Q: What is the target, and where does the binder sit?

A: It is a bacterial DUF2889 domain-containing protein, possibly just one domain of it. An 83-residue minibinder lies across a surface of helices and loops, where hydrophobic patches are bordered by charged residues. All structures and binding outcomes here are computed predictions, with no assay behind them.

Q: These are the sequences.

Target: MVDILCFSRNNATTVEQMDKDTLVSSCRLQDTLMDLLVVIQVKTPDLEITDIQAKISRSSEAEVPDIQTTLKKVIGVRVGPGIKKIVKGLIGKSATERKLVFMIGECCNGIILSFTKQVLNTAPDDWEGEKNFFANMVKNSPRLYNSCAALSSVSPLMEGIEPP

Starting binder: HFAGFFFGFFFSRNFSPIEVLVIIRAFAVYVKEEYKTKEEREEVYDEVDDIFKNHKKEFEKKQNAYGDFLDDILDLLRFLLEQ

Structure prediction before any mutation:
Amino acid sequence: MVDILCFSRNNATTVEQMDKDTLVSSCRLQDTLMDLLVVIQVKTPDLEITDIQAKISRSSEAEVPDIQTTLKKVIGVRVGPGIKKIVKGLIGKSATERKLVFMIGECCNGIILSFTKQVLNTAPDDWEGEKNFFANMVKNSPRLYNSCAALSSVSPLMEGIEPP
Amino acid sequence: HFAGFFFGFFFSRNFSPIEVLVIIRAFAVYVKEEYKTKEEREEVYDEVDDIFKNHKKEFEKKQNAYGDFLDDILDLLRFLLEQ
Repeated sequence: MVDILCFSRNNATTVEQMDKDTLVSSCRLQDTLMDLLVVIQVKTPDLEITDIQAKISRSSEAEVPDIQTTLKKVIGVRVGPGIKKIVKGLIGKSATERKLVFMIGECCNGIILSFTKQVLNTAPDDWEGEKNFFANMVKNSPRLYNSCAALSSVSPLMEGIEPP
Repeated sequence: HFAGFFFGFFFSRNFSPIEVLVIIRAFAVYVKEEYKTKEEREEVYDEVDDIFKNHKKEFEKKQNAYGDFLDDILDLLRFLLEQ
């Protein structure tokens, strides 16, 4: 039997720690029509974008002149609430630019989701380990206290924690 | 309902994305301690999922980080509850 592949798309985002203060997030979008790569470098703890690069290895769309200069406008923006709207306003609206904006968004989501290692915490599976983890989080960010039932004054997780 | 309590705090405060992840982790730990059966935990998840999806347009209108990765947050919560 003959199978004919009519379309294929890969969208992969990876985040790597380059050093103790720097994360590198890359998004690669490859399909039958294009091969695009976006890489951002982000400095902790403020999550400031310190570098951005794009590589257009293959595209059916018209080339965007000075795309690297346009991308540099994103340097200094912090990954956080509203970043996708800010990036959209800084870049542009051509077909290629819209895809790059999408891919920058994927890089930023990856940065946020990369903290799942810290949040999932490979610390001990005992209850005291959990309590210590959340006590430390509340100490570093007091507004977390009473943000949900799990972090409230009646929660077993908050036992022994002084209200901030 | 505590799911409504959780939702109200999300809308009433501008939590950072890292703070949101900590809240989700804490919520998962709390739910797993309070509800011991898979069926009970699925009911909690379904309540949270329903609340978020019924208000998805509001998340997107406010153009905050929640609207950009809401589905990923819900997937993380489901994963944690199934551990």

Each round makes swaps in the parent, the best binder so far, and is compared with it. What do N14Y, E19Q and F27Y do?

A: They are predicted to leave the stability of the complex about the same, so the parent stays. Q19 gives up a salt bridge to target R143 and a hydrogen bond to target S141. Meanwhile, Y14 adds packing against that arginine and Y27 reaches target C148, so gains may offset losses.

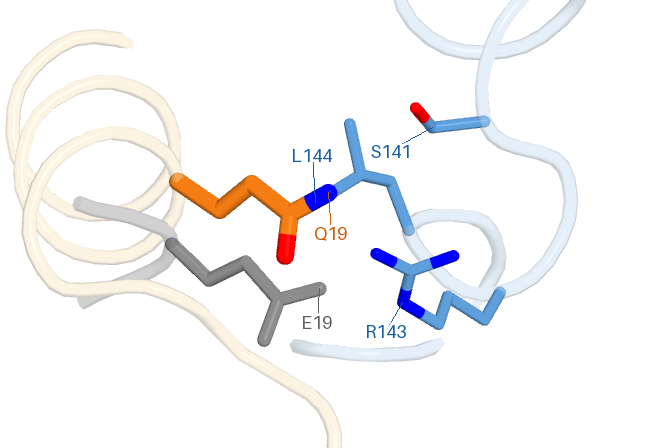
E19Q beside target S141, R143 and L144, with the old side chain gray, the new one orange and target residues blue. Only one of the repeated predictions is pictured each time, with dashes for its possible hydrogen bonds; some don't hold up in repeat predictions, and the text doesn't count them.

Q: What about I18L, F69L and L76F?

A: This trio is predicted to stabilize the complex greatly and becomes the parent. On the binder's fourth helix, L69 touches target N109, I112 and L113, where phenylalanine met only I112. F76 extends from target T116 to V119 and L120, while L18 keeps target F115. Better hydrophobic fit is a plausible cause, though no single swap can be credited.

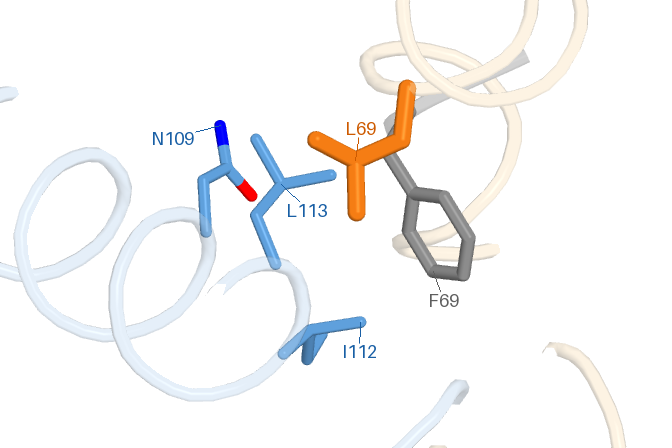
F69L with target N109, I112 and L113.

Q: And A3E, V22I, I23L and F79Y?

A: Together they are predicted to stabilize the complex, and all are carried forward. On the binder's second helix, I22 trades target F134 for F133 and keeps M137. L23 retains target L144 but leaves S147 and C148. Y79 still meets target L120, and E3 has no lasting contact. These shifts don't clearly explain the gain.

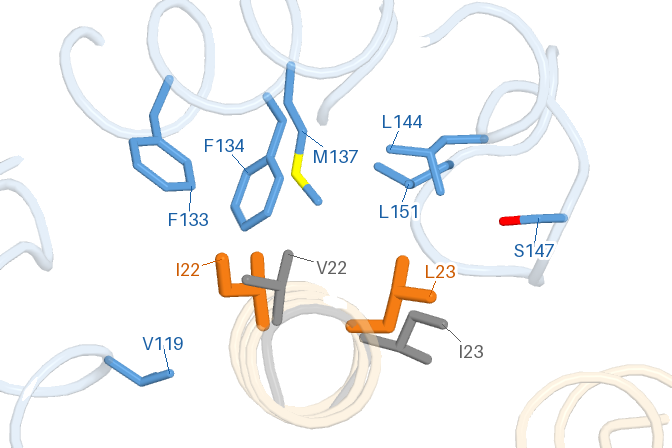
V22I and I23L among target F133, F134, M137, L144 and L151.

Q: How do F5L, Y30V, E33Q and Y66L fare?

A: The set is predicted to destabilize the complex and is dropped. V30 loses target A149 and S155 while gaining L157, Q33 loses target P156, and L66 leaves target P81. L5 keeps its partners. The smaller replacements for the tyrosines may cover these loops less well.

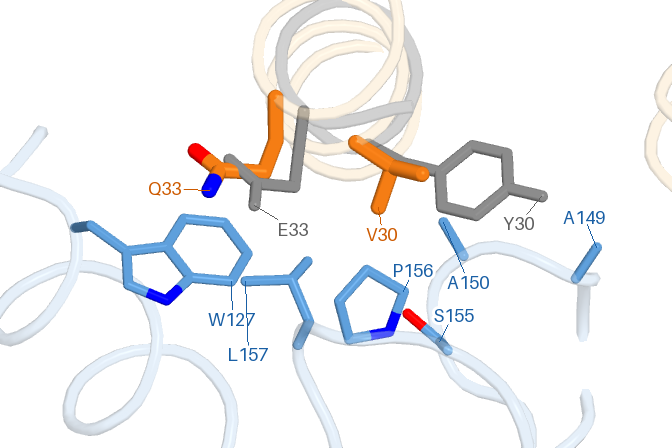
Y30V and E33Q near target W127, A149, P156 and L157.

Q: What does R25E do?

A: It is predicted to destabilize the complex sharply, so arginine stays. In the second helix, R25 lies against target V119, A123 and F134 and forms a salt bridge with target E130. Glutamate keeps some packing but brings a negative charge close to E130, probably turning attraction into repulsion.

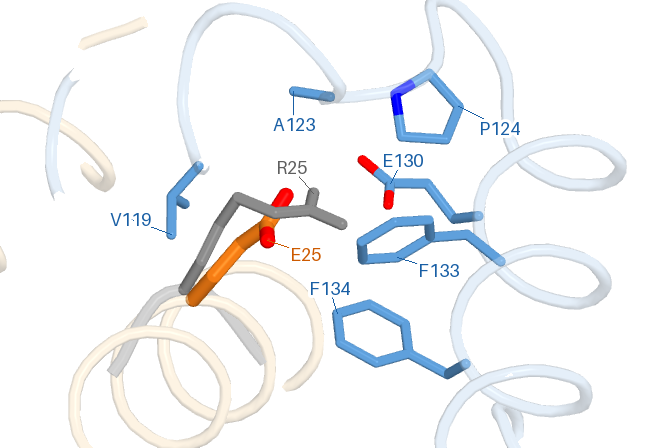
R25E with target V119, A123, E130 and F134.

Q: What happens with L18K, L21F and L69N?

A: They are predicted to destabilize the complex considerably and are discarded. K18 adds a hydrogen bond to target Q118, and F21 touches more of the same target helix than leucine does. N69, however, loses target I112 and L113. A polar group probably suits that greasy patch poorly, though the larger ring at 21 could also crowd it.

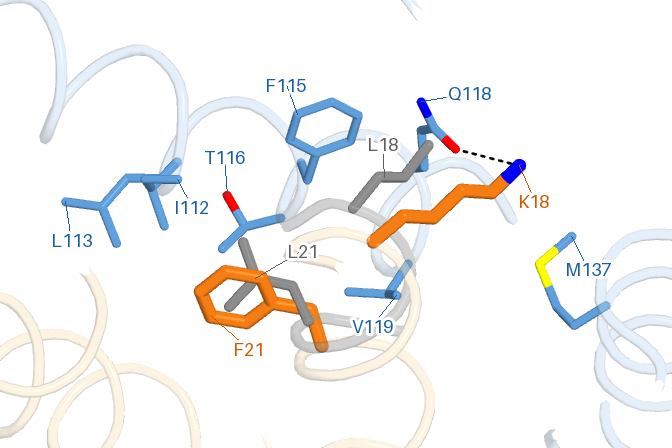
L21F and L18K beside target I112, F115, T116, Q118 and V119.

Q: And F15M, R25F and D72E?

A: These are predicted to destabilize the complex strongly, and the parent stands. F25 adds target F133 but cannot form the salt bridge to E130. M15, in a binder loop, only grazes target R143 and L144, which phenylalanine rests against. E72 keeps target L113. As with R25E, losing the charge pair may matter.

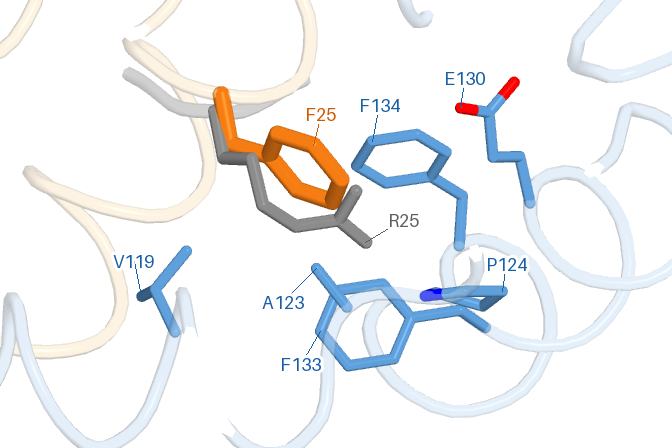
R25F among target V119, E130, F133 and F134.

Q: What comes of D68F, D72N and F76R?

A: They are predicted to destabilize the complex by a wide margin and are not kept. F68 exchanges a salt bridge with target K84 for contact with N109, and N72 slips off target L113. R76 retains target L120 but loses T116 and V119. The fourth helix thus gives up both charge pairing and hydrophobic cover, and either could contribute.

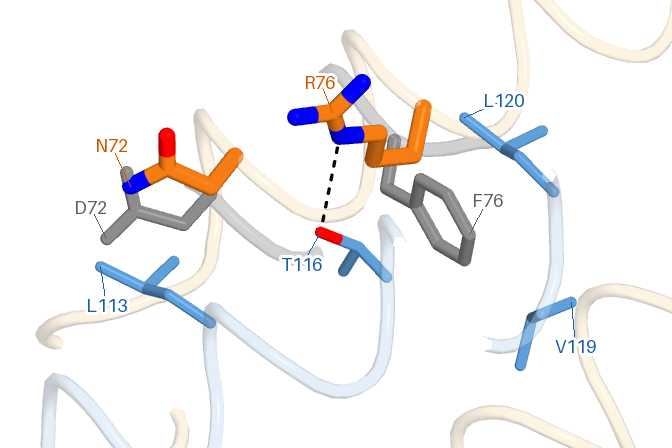
F76R and D72N with target L113, T116, V119 and L120.

Q: What about F7L?

A: It is predicted to stabilize the complex and joins the parent. Neither side chain at this first-helix position makes steady contact with the target, although binder F15 shifts from target R143 to S147. The contacts don't explain the gain; an effect on the binder's own packing is possible.

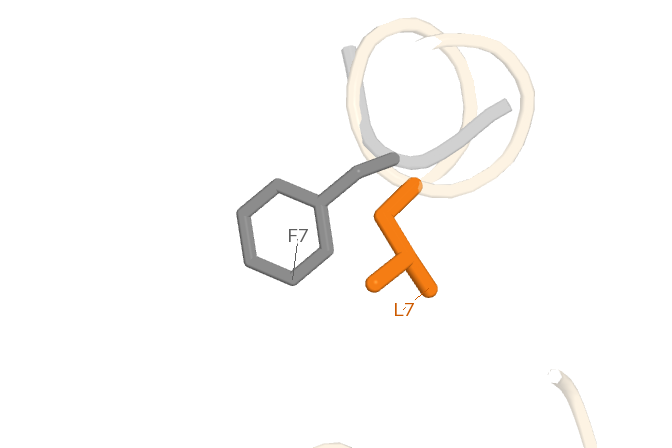
F7L, with no target residue close enough to be drawn.

Q: How about R13Y, F15T, E34D and L69D?

A: The combination is predicted to destabilize the complex severely and is dropped. The variant has no reliable placement, so its contacts are unknown. In the parent, F15 lies on target L144 and S147, E34 on target P156, and L69 on target I112 and L113. Putting a charge against that last hydrophobic pair is one plausible cost.

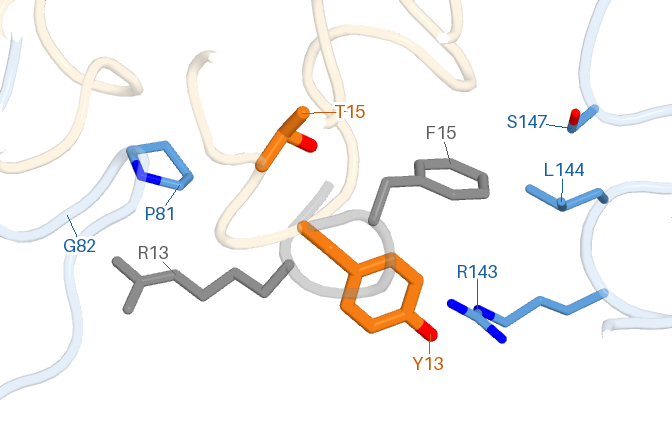
R13Y and F15T, laid onto the parent's pose, near target P81, R143, L144 and S147.

Q: What do L23I, Q63D and A65I give?

A: They are predicted to destabilize the complex, so the parent remains. D63, in the loop before the fourth helix, gains a salt bridge with target K88, and I65 reaches target C108, N109 and I112. I23 leaves target L151 for L144 and C148. The added contacts evidently don't make up for whatever is lost.

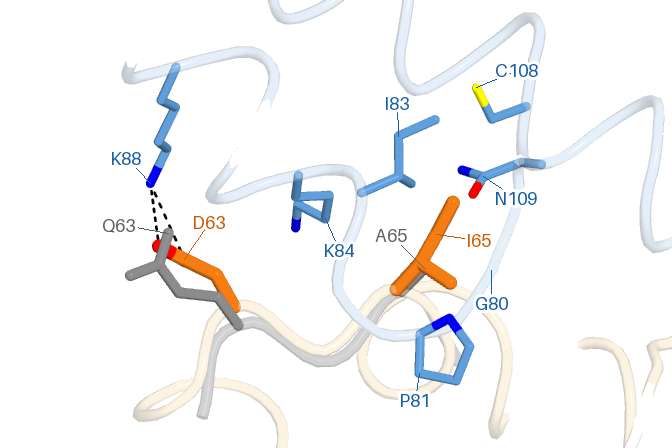
A65I and Q63D with target P81, K84, K88, C108 and N109.

Q: And Q63D alone?

A: That swap is predicted to destabilize the complex greatly and is rejected. D63 still touches target K85 and gains a backbone hydrogen bond with G82, but forms no salt bridge to K88. Binder A65 loses its backbone hydrogen bond to target P81 and its packing on P81 and K84. This suggests the loop settles differently, at its neighbour's expense.

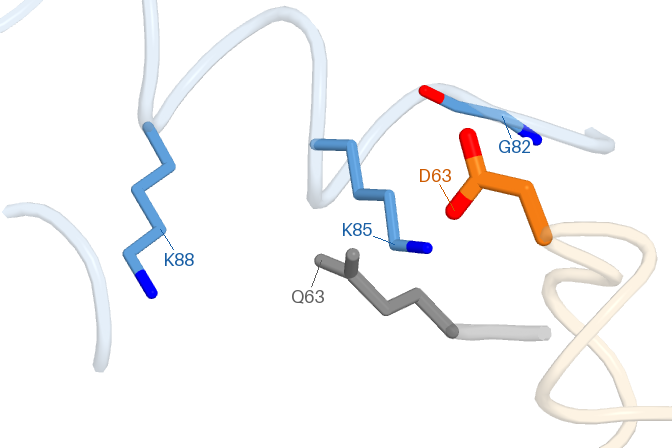
Q63D near target G82, K85 and K88.

Q: What of F10M, L23I and Q63D?

A: This group is predicted to destabilize the complex heavily and is set aside. M10 has no steady partner, where phenylalanine only brushes target P81. I23 again leaves target L151. D63 hydrogen-bonds to the backbone of target G82 and K85, while binder A65 loses its bond to P81, echoing Q63D alone.

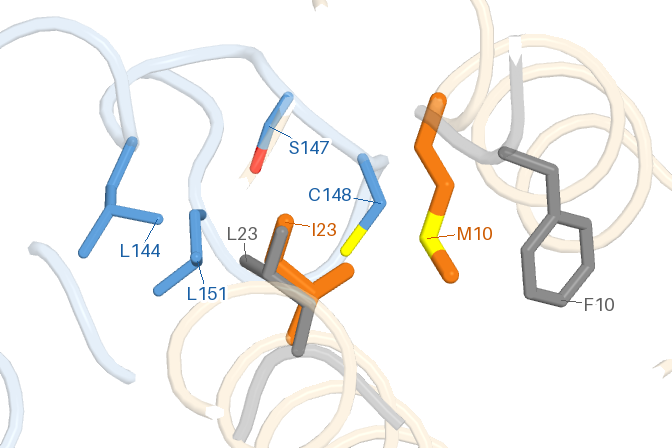
L23I and F10M with target L144, S147, C148 and L151.

Q: How do Y30M, N64D and A65I turn out?

A: They are predicted to destabilize the complex substantially, and none is kept. M30 trades target A149 for L157. D64 hydrogen-bonds to the backbone of target G82 and K84, and I65 packs more widely than alanine but lacks the backbone bond to target P81. Losing that bond or the tyrosine ring may outweigh the gains.

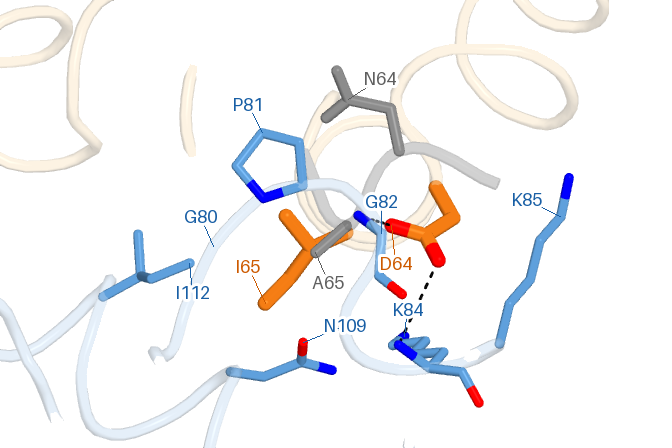
A65I and N64D beside target P81, G82, K84 and I112.

Q: What about F10M, E19D, I22V and F76K?

A: These are predicted to destabilize the complex drastically and are discarded. No dependable pose emerges, so only the parent's contacts offer clues. Shorter side chains might weaken E19's salt bridge with target R143 and I22's contact with target M137. Lysine also brings a charge to where F76 covers target V119 and L120.

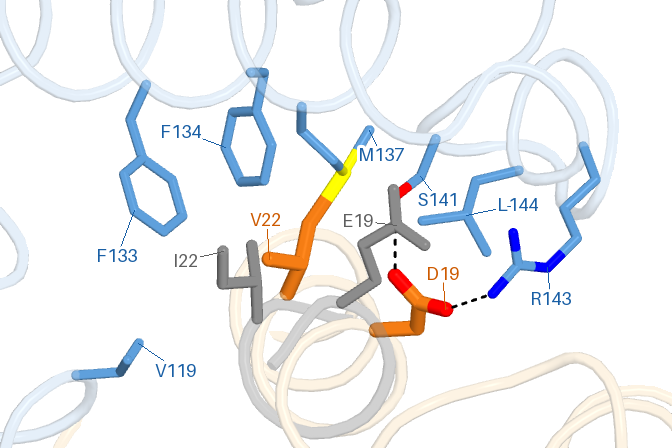
I22V and E19D near target F134, M137, R143 and L144.

Q: And E34M, N54K, Q63D and A65I?

A: The complex is predicted to be about as stable as before, and the parent stays. M34 keeps target P156, and K54 has no steady contact. D63 pairs with target K88, while I65 keeps the backbone bond to target P81 and adds I83, C108, N109 and I112. Isoleucine may help offset the cost of Q63D, though its contribution isn't isolated.

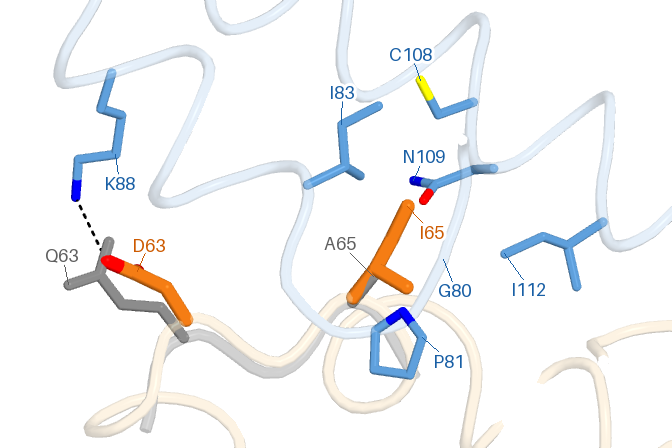
A65I and Q63D with target P81, I83, K88, C108 and I112.

Q: What does L23I do by itself?

A: It is predicted to destabilize the complex strongly, so leucine stays. I23 touches target L144, S147 and C148 but loses L151, and binder A65 loses its bond to target P81. Isoleucine branches closer to the backbone, which may shift how the binder sits despite the extra neighbours.

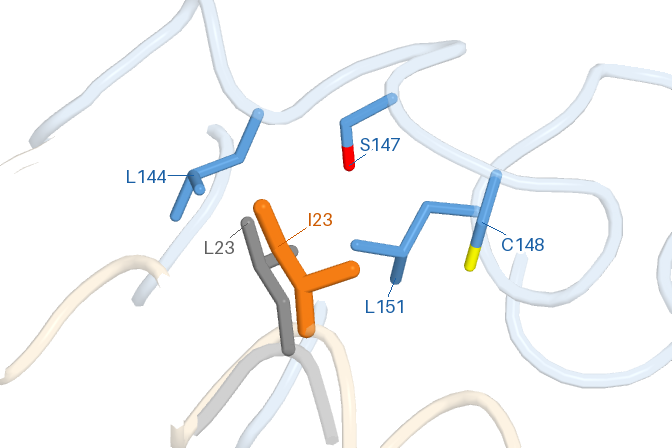
L23I among target L144, S147, C148 and L151.

Q: Which design is best overall?

A: The parent formed by F7L, which also carries A3E, I18L, V22I, I23L, F69L, L76F and F79Y. Relative to the start, these swaps are predicted to stabilize the complex greatly, and the interface is modelled with confidence.

Final binder: HFEGFFLGFFFSRNFSPLEVLILIRAFAVYVKEEYKTKEEREEVYDEVDDIFKNHKKEFEKKQNAYGDLLDDILDFLRYLLEQ

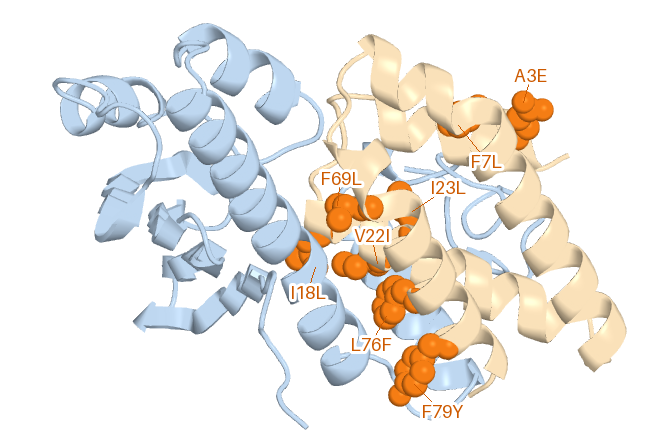
The final complex, with the target pale blue, the binder pale orange and side chains that differ from the start as orange spheres.

Q: What does this target want from a binder?

A: The predictions favor hydrophobic cover from the second and fourth helices. Binder L18, L21, L69 and F76 line the target stretch from I112 to L120, I22 meets target M137, and binder F15 and Y30 rest on target loops and their surroundings. Most of that evidence comes from grouped swaps.

Single swaps make a firmer case for arginine at binder position 25, opposite target E130, leucine at 23 against target L151, and glutamine at 63. Leucine is also favored at 7, without direct contact. The best design keeps salt bridges from binder E19 to target R143 and binder D68 to target K84, plus the backbone bond from binder A65 to target P81.

The predictions argue against an acid at binder position 25, isoleucine at 23, aspartate introduced alone at 63, and, more tentatively, polar or charged side chains at 69 and 76. Extra contacts are no reliable gain when they displace existing ones.